The site on the spliceosomal protein DIB1 poses a mixed chemical problem: aromatic and aliphatic side chains lie among acids and amides. An antibody has to cover the nonpolar surface while finding partners for any polar groups it takes out of water.

Target sequence: MSYFLPHLTNGWQVDQAILSEEDRVVVIRFGHDWDPTCMKMDETLYGIAEKVKNFAVDITEVPDFNKMYELYDPCTVMFFFRNKHIMIDLGTGNNNKINWALEDKQELIDIIETVYRGARKGRGLVVSPKDYSTKYKY

Starting antibody Fv: VH: QVQLKQSGPGLVAPSQSLSITCTVSGFSFGLISVSWVRQPPGKGLEWLGVILLFGSTGYNSALKSRLTISKDNSKSQVFLKMNSLQSEDTARYYCASIRIGIGAMEYWGQGTSVTVSA VL: DVLMTQSPLSLPVSLGDQASISCRSSQSLLDFLGIENLEWYLQKPGQSPKLLIYKVSNRASGVPNRFSGSGSGTDFTLKISRVEAEDLGVYYCFQNSYEVFTFGGGTKLEIK

Co-folded model of the target and the binder:
Amino acid sequence: MSYFLPHLTNGWQVDQAILSEEDRVVVIRFGHDWDPTCMKMDETLYGIAEKVKNFAVDITEVPDFNKMYELYDPCTVMFFFRNKHIMIDLGTGNNNKINWALEDKQELIDIIETVYRGARKGRGLVVSPKDYSTKYKY
Amino acid sequence: QVQLKQSGPGLVAPSQSLSITCTVSGFSFGLISVSWVRQPPGKGLEWLGVILLFGSTGYNSALKSRLTISKDNSKSQVFLKMNSLQSEDTARYYCASIRIGIGAMEYWGQGTSVTVSA
Amino acid sequence: DVLMTQSPLSLPVSLGDQASISCRSSQSLLDFLGIENLEWYLQKPGQSPKLLIYKVSNRASGVPNRFSGSGSGTDFTLKISRVEAEDLGVYYCFQNSYEVFTFGGGTKLEIK
Repeated sequence: MSYFLPHLTNGWQVDQAILSEEDRVVVIRFGHDWDPTCMKMDETLYGIAEKVKNFAVDITEVPDFNKMYELYDPCTVMFFFRNKHIMIDLGTGNNNKINWALEDKQELIDIIETVYRGARKGRGLVVSPKDYSTKYKY
Repeated sequence: QVQLKQSGPGLVAPSQSLSITCTVSGFSFGLISVSWVRQPPGKGLEWLGVILLFGSTGYNSALKSRLTISKDNSKSQVFLKMNSLQSEDTARYYCASIRIGIGAMEYWGQGTSVTVSA
Repeated sequence: DVLMTQSPLSLPVSLGDQASISCRSSQSLLDFLGIENLEWYLQKPGQSPKLLIYKVSNRASGVPNRFSGSGSGTDFTLKISRVEAEDLGVYYCFQNSYEVFTFGGGTKLEIK
């Protein structure tokens, strides 16, 4: 069970979660708590919860974002800083999201730190410290 | 310095539509989230609606059938449209934007005075 | 909708007095994050509303420390320790914990 992440249950809560942080990356996992990929990703996200603001969104309960961000994968993780969606080049061909489960906490921390440093400088796209093209081709 | 400037007509005939533009300047590039608030003469503040960062909207329950809020992020503009105006819609109309970090309406437009003449 | 009830409607004071304004909500304002999104605004004559307090007790930027907010659940208070002429106007409470967002009816702070 992945009840460990706070749930956002409507579009206003998503807005408030993002806008409530002036100097931290907000990480949102879109999907379903019962999905095996989401369960694995949520475990990794929970393990770093003291370092970042993590939230879960059920894509059936809150469909507002599905068309805009093409949330058709079982699990999608996205990064926000202040009023921006922050893209990251992972080598996979999809810079908008992570749609697989990251199992290593330090790899996720390194990604988030890279997102933070770039976003603070005003960047909307950063380059991942690790290349995932050989493992997770999109 | 974040500023909100409003434009739109001040005098409207009954049953006509109101359109007000709120232009946001002085902030970092990104998505905008704006609420609309009105105040009839001598009366209190009434929340009308909001457009969220990602384009979803929420409206005052009593007015939602007559309200449309939309935006153009590329021009940093938010639009209020209200149909079928009546004399009780005479009010000063404000746009307000949420300050990042605190989640509250810190930035306000100057207001647009709208009179619906009978 | 959450009903926000303010009292008093009018509060006459002498300069230097302490003032206290009450706001009561029809339901708890505690949101999904455990935060109460209760705000206070001041509207001076001829001006746009100005944020004073957010999340019950936090002063907005540039708001003097003579303003303080308190309360929890359904009962909230704005206090001014020493009223100055620039504090005169109408005070509104506002909740944004639950859509539809709602203002209180206002409290006019005026000279005796």

All structures and binding outcomes here are computed predictions, not measurements. Antibody residues carry HC (heavy chain) or LC (light chain), and unprefixed residues are the target's. Numbering is sequential along each chain. Each variant is built on and compared with the reference, the best design so far, and its changes are kept only if it becomes the new reference.

## Variant 1: HC 53, HC 98, LC 101

The changes are HC Leu53 to Arg, HC Ile98 to Val and LC Phe101 to Leu. The leucine lies against Asp15, Ile18 and Leu19, while the other two touch Trp12. The modelled interface deteriorates sharply, leaving no reliable pose. Charge may be unwelcome beside Ile18 and Leu19, but the three effects cannot be separated.

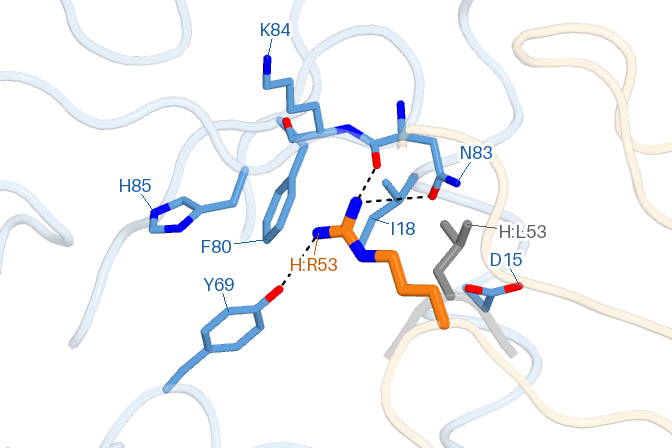
HC Leu53 to Arg near Asp15, Ile18 and Asn83, with the old side chain gray, the new one orange and target residues blue. Dashes in these pictures mark polar contacts in a single prediction; some don't hold up in repeat predictions, and the text doesn't count them.

## Variant 2: HC 31

HC Leu31 to Ser alters a CDR-H1 residue whose backbone hydrogen-bonds to Asn83. The result is a severe deterioration, and the antibody cannot be placed confidently. Serine has the same backbone groups, so leucine's side chain may help position the loop.

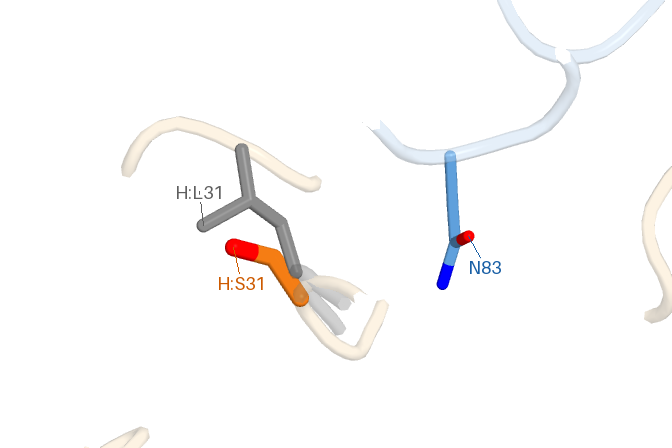
HC Leu31 to Ser beside Asn83.

## Variant 3: HC 52, 101 and 102

HC Leu52 to Asp accompanies HC Gly101 to Lys and HC Ile102 to Tyr. The leucine covers Gly11, Trp12 and Asp15, the glycine bonds backbone to backbone with Leu19, and the isoleucine grazes Leu19. The modelled interface deteriorates greatly. Without a trustworthy pose, repulsion between the new aspartate and Asp15 is only one possible cause.

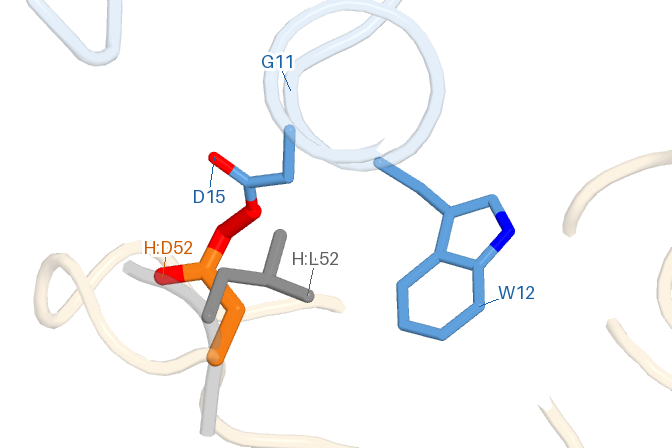
HC Leu52 to Asp near Gly11, Trp12 and Asp15.

## Variant 4: HC 52

HC Leu52 to Ser changes only that CDR-H2 cover over Gly11, Trp12 and Asp15. The modelled interface deteriorates. Serine retains just Asp15, and LC Asn96 loses its hydrogen bond to Trp12. HC Val50 now reaches the tryptophan, but apparently cannot replace leucine's nonpolar bulk.

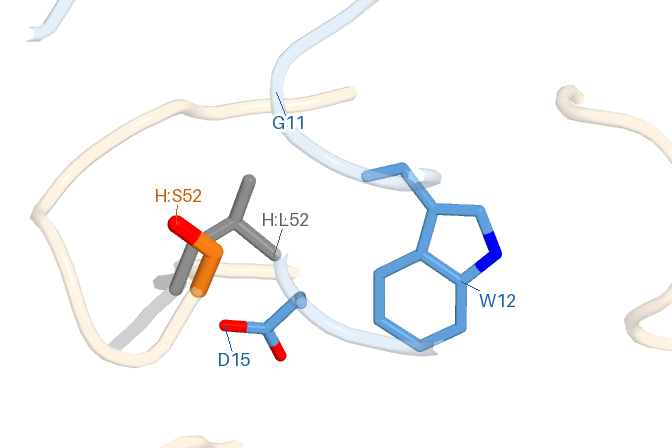
HC Leu52 to Ser with Gly11, Trp12 and Asp15.

## Variant 5: HC 33 and 101

HC Ser33 to Tyr and HC Gly101 to Pro replace hydrogen-bond partners of Asp15 and Leu19, respectively. A steep deterioration follows, with no dependable model of the complex. Tyrosine may crowd the helix, or proline, rigid and lacking a backbone NH, may disrupt CDR-H3.

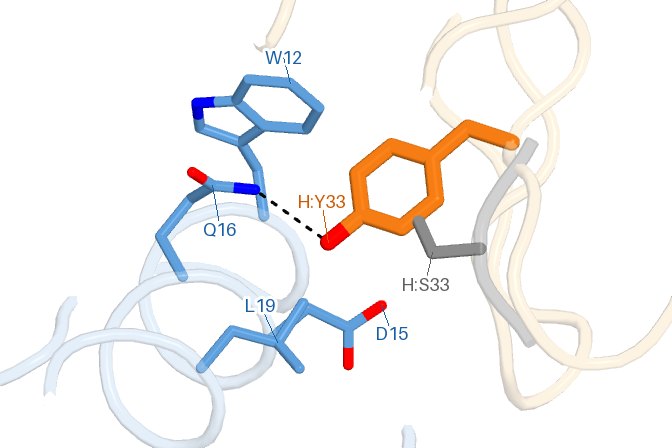
HC Ser33 to Tyr near Trp12, Asp15 and Leu19.

## Variant 6: HC 31

HC Leu31 to Gln puts a long polar side chain on the backbone that pairs with Asn83. The modelled interface deteriorates. Both hydrogen bonds disappear, and glutamine only brushes Asn83. As with serine, a polar replacement seems to support this loop less well than leucine.

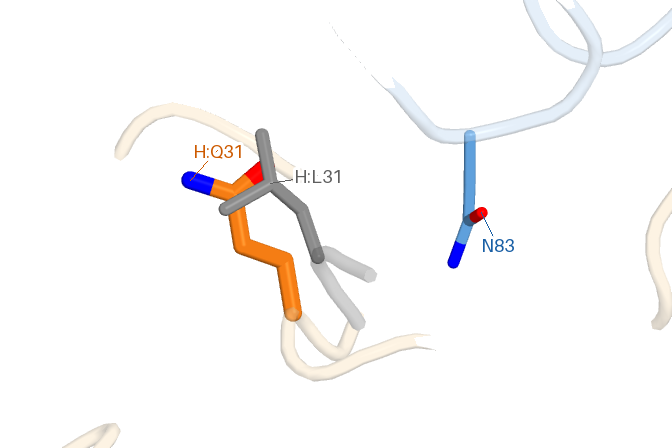
HC Leu31 to Gln beside Asn83.

## Variant 7: HC 29, HC 100, LC 98

This variant combines HC Phe29 to Tyr, HC Ile100 to Val and LC Tyr98 to Asn. The phenylalanine skims Asn83 and Lys84, the isoleucine rests on Arg82 and Asn83, and LC Tyr98 has no lasting contact. The modelled interface improves greatly, making this the reference.

HC Tyr29 makes a backbone hydrogen bond to Lys84, HC Val100 adds Leu19 to the old contacts, and LC Asn98 grazes Trp12. Asp15 gains a bond from the HC Phe54 backbone and loses one from HC Ser33. The loops may be settling into a better fit, though no single change can be credited.

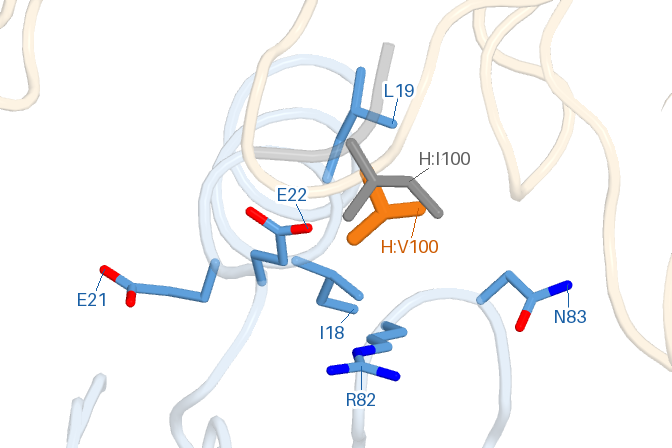
HC Ile100 to Val among Leu19, Glu22, Arg82 and Asn83.

## Variant 8: HC 33 and 99

HC Ser33 to Thr comes with HC Arg99 to Ile. The serine now only skims Leu19, while the arginine forms a salt bridge with Glu22. Together they make the modelled interface deteriorate. Threonine hydrogen-bonds to Asp15, but isoleucine finds no steady partner and HC Phe54 lets go of Asp15. Losing the charge pair is a plausible cause.

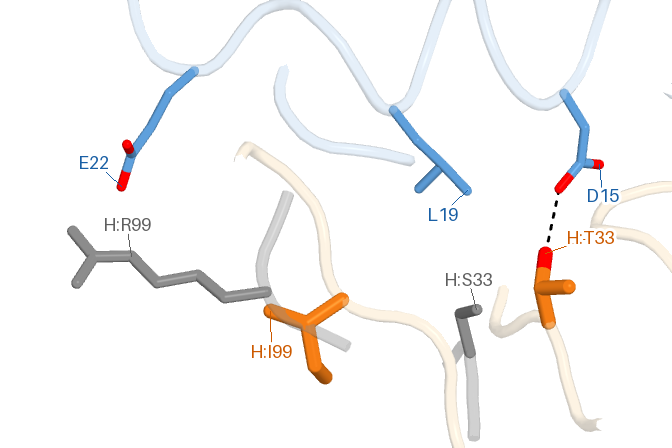
HC Ser33 to Thr and HC Arg99 to Ile with Asp15, Leu19 and Glu22.

## Variant 9: LC 32 and 97

LC Phe32 to Val removes a ring lying on Gln13 and Gln16, and LC Ser97 to Asn alters a residue without steady contact. The modelled interface holds about level. The pose shifts, and both new residues touch the target only lightly. Gains such as HC Phe54 against Met68 may offset losses such as a backbone bond to Asn83.

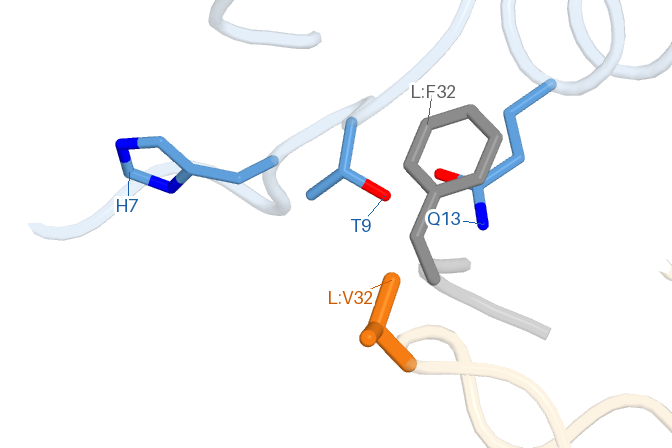
LC Phe32 to Val near His7, Thr9 and Gln13, with the old binder overlaid on the new pose.

## Variant 10: LC 101

LC Phe101 to Tyr adds a hydroxyl to a CDR-L3 ring that rests on Trp12. The modelled interface improves, and the variant becomes the reference. Tyrosine keeps the packing and hydrogen-bonds to Trp12, while LC Phe32 gains Trp12 and Ala17. The likely benefit is a polar bond added without giving up the aromatic contact.

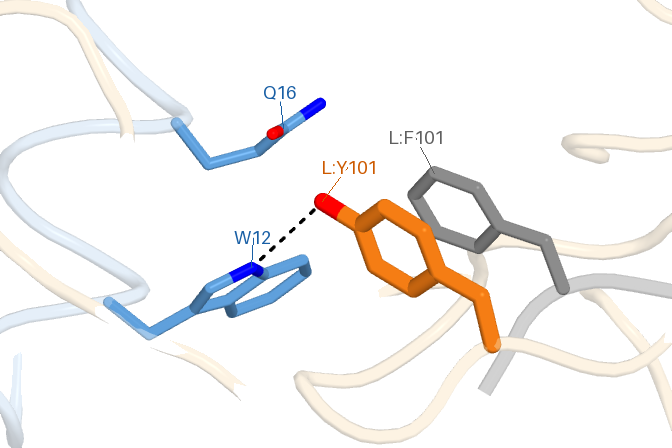
LC Phe101 to Tyr with Trp12 and Gln16.

## Variant 11: LC 32

LC Phe32 to Leu replaces a CDR-L1 ring now spanning Leu8, Trp12, Gln13, Gln16 and Ala17. The modelled interface deteriorates. Only the Gln13 contact survives, suggesting that this pose favors a broad ring. Valine's neutral result comes with a second change, a shifted pose and an earlier reference.

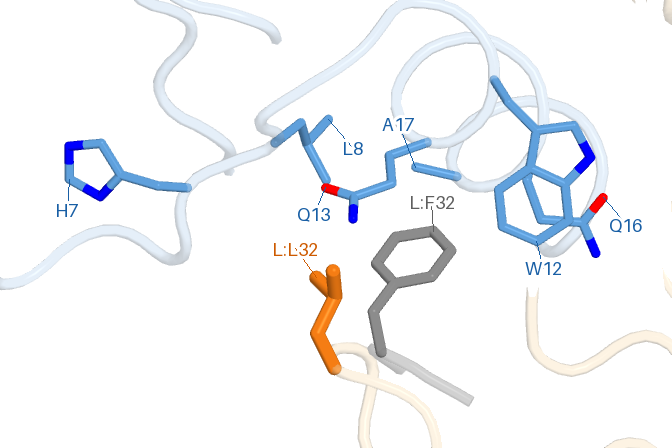
LC Phe32 to Leu among Leu8, Trp12, Gln13, Gln16 and Ala17.

## Variant 12: HC 52

HC Leu52 to Pro changes a residue lying against Trp12 and Asp15. With proline, the modelled interface deteriorates. As with serine, the Trp12 contact goes, and here HC Ser56 also loses hydrogen bonds to Gly11 and Asp15. Proline probably lacks leucine's reach and may reshape CDR-H2.

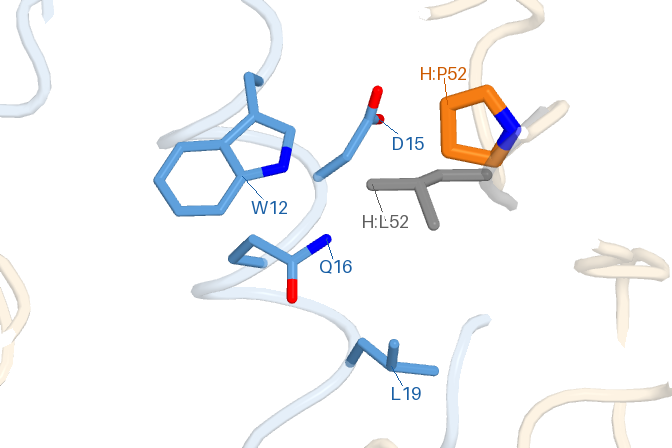
HC Leu52 to Pro near Trp12 and Asp15.

## Variant 13: HC 33 and 103

HC Ser33 to Ala and HC Gly103 to Leu change two residues that scarcely reach Leu19. The modelled interface improves, and both enter the reference. Each now packs against Leu19, with HC Leu103 also covering Ser20, although HC Ile98 loses Leu19. Fuller nonpolar enclosure of that leucine probably helps, but neither change is tested alone.

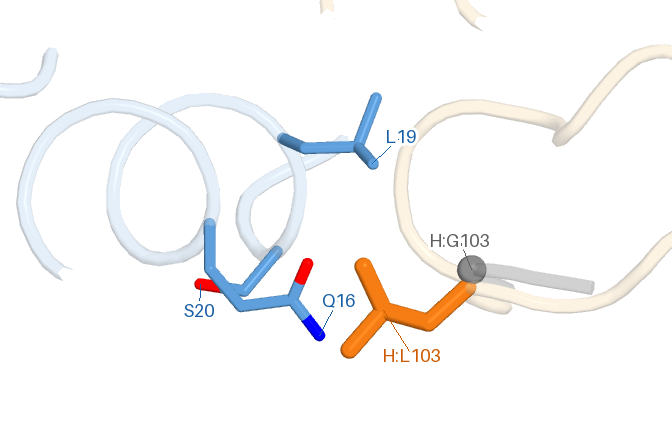
HC Gly103 to Leu with Gln16, Leu19 and Ser20.

## Variant 14: HC 54, LC 101

HC Phe54 to His is paired with LC Tyr101 to Val. The phenylalanine sits among Asp15, Ile18, Tyr69 and Phe80, and the tyrosine packs against and bonds to Trp12. Deterioration of the modelled interface is large. Histidine hydrogen-bonds to Asp15 and Tyr69 but leaves Ile18 and Phe80, valine has no steady contact, and HC Gly55 and HC Ser56 lose their Asp15 bonds. The loss of either original ring could be responsible.

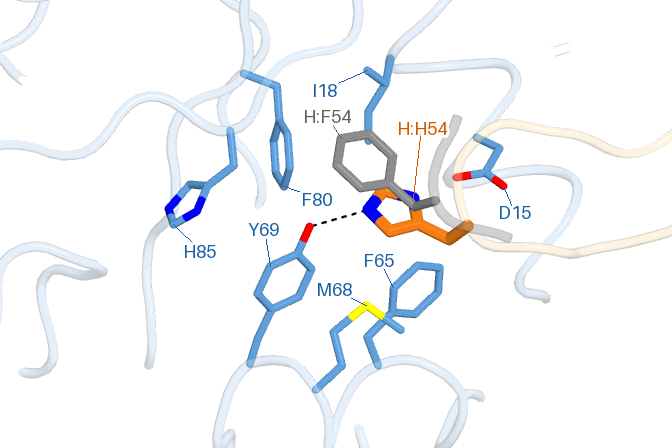
HC Phe54 to His among Asp15, Ile18, Tyr69 and Phe80.

## Variant 15: HC 34, LC 37

HC Val34 to Ala and LC Asn37 to Leu affect residues with no persistent target contact. The modelled interface is essentially unchanged. Alanine stays clear and leucine just brushes Gln16, so both positions appear peripheral.

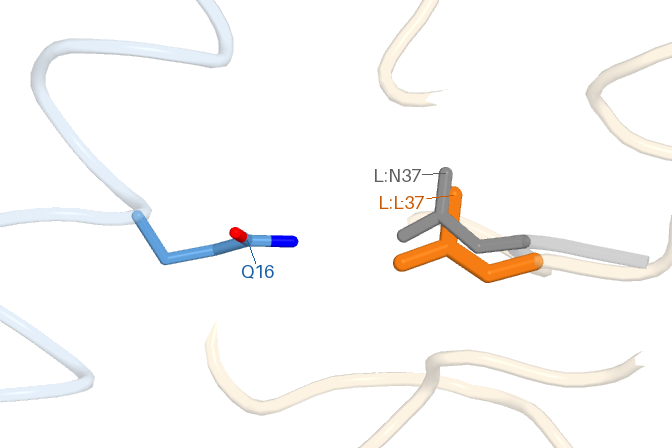
LC Asn37 to Leu beside Gln16.

## Variant 16: HC 101, LC 32

HC Gly101 to Phe alters the backbone partner of Leu19, while LC Phe32 to Arg replaces the ring over Trp12 and its neighbors. The modelled interface deteriorates. HC Phe101 keeps the backbone bond and lies against Glu22, which loses its salt bridge to HC Arg99. LC Arg32 hydrogen-bonds to His7 and Gln13 but packs only against Gln13. The new bonds seem not to repay the lost packing and charge pair.

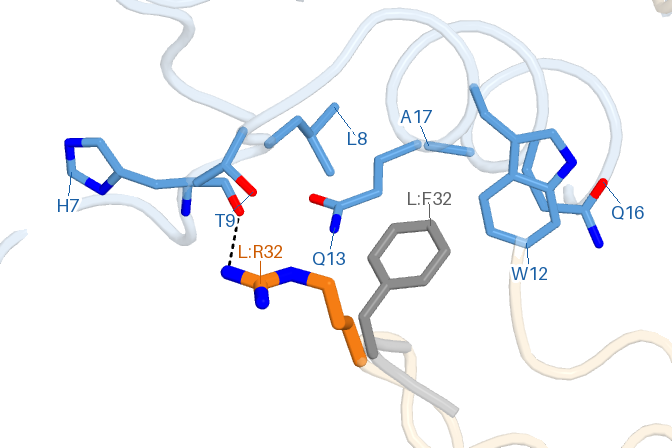
LC Phe32 to Arg near His7, Trp12 and Gln13.

## Variant 17: HC 103

HC Leu103 to Thr shortens a CDR-H3 side chain covering Leu19 and Ser20. The modelled interface stays much the same, so the reference keeps leucine. Threonine touches both residues, while Leu19 trades HC Ala33 for HC Ile98. A modest side chain appears sufficient here.

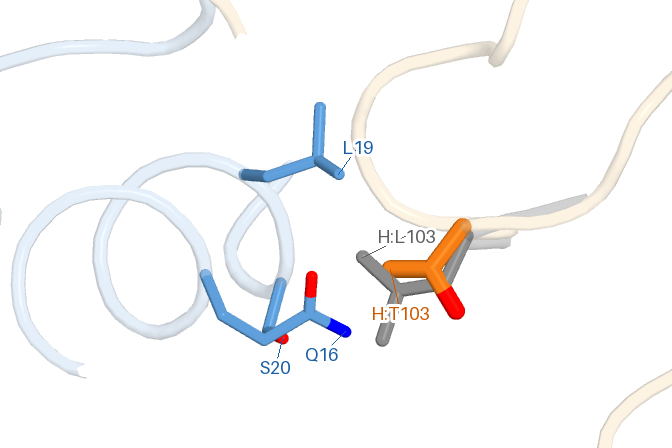
HC Leu103 to Thr with Gln16, Leu19 and Ser20.

## The resulting design

The best design is variant 13, whose modelled interface improves greatly on the start. It carries HC Phe29 to Tyr, HC Ser33 to Ala, HC Ile100 to Val, HC Gly103 to Leu, LC Tyr98 to Asn and LC Phe101 to Tyr.

Final sequence: VH: QVQLKQSGPGLVAPSQSLSITCTVSGFSYGLIAVSWVRQPPGKGLEWLGVILLFGSTGYNSALKSRLTISKDNSKSQVFLKMNSLQSEDTARYYCASIRVGILAMEYWGQGTSVTVSA VL: DVLMTQSPLSLPVSLGDQASISCRSSQSLLDFLGIENLEWYLQKPGQSPKLLIYKVSNRASGVPNRFSGSGSGTDFTLKISRVEAEDLGVYYCFQNSNEVYTFGGGTKLEIK

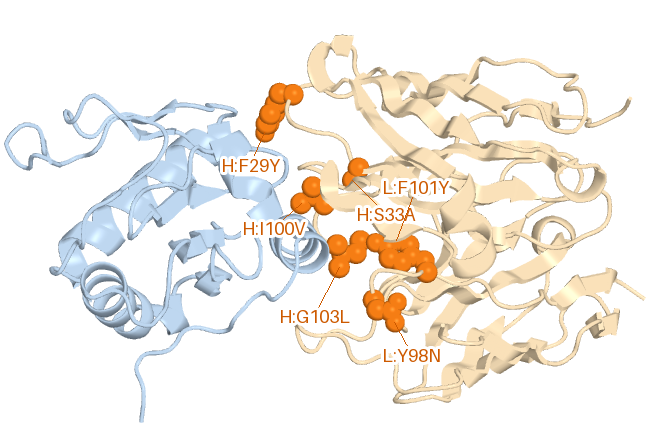
The final complex, with the target pale blue, the antibody pale orange and side chains that differ from the start as orange spheres.

The predictions favor a binder that wraps the helix bearing Trp12, Asp15 and Leu19. Around Trp12, they prefer leucine at HC 52, a broad ring at LC 32 and a hydrogen-bonding tyrosine at LC 101. Asp15 takes hydrogen bonds from the backbone of HC 53 to 56, while HC Phe54 reaches Ile18, Tyr69 and Phe80. Leu19 suits compact nonpolar residues at HC 33 and HC 100, with leucine or threonine at HC 103. Beyond the helix, HC Arg99 pairs with Glu22, and HC Leu31 presents its backbone to Asn83.

The predictions disfavor polar replacements for HC Leu31, serine or proline at HC 52, and leucine at LC 32. Combined changes also suggest, less firmly, avoiding charge at HC 52 and HC 53, bulk at HC 33, replacement of HC Gly101 or HC Arg99, and trading aromatic packing for new hydrogen bonds.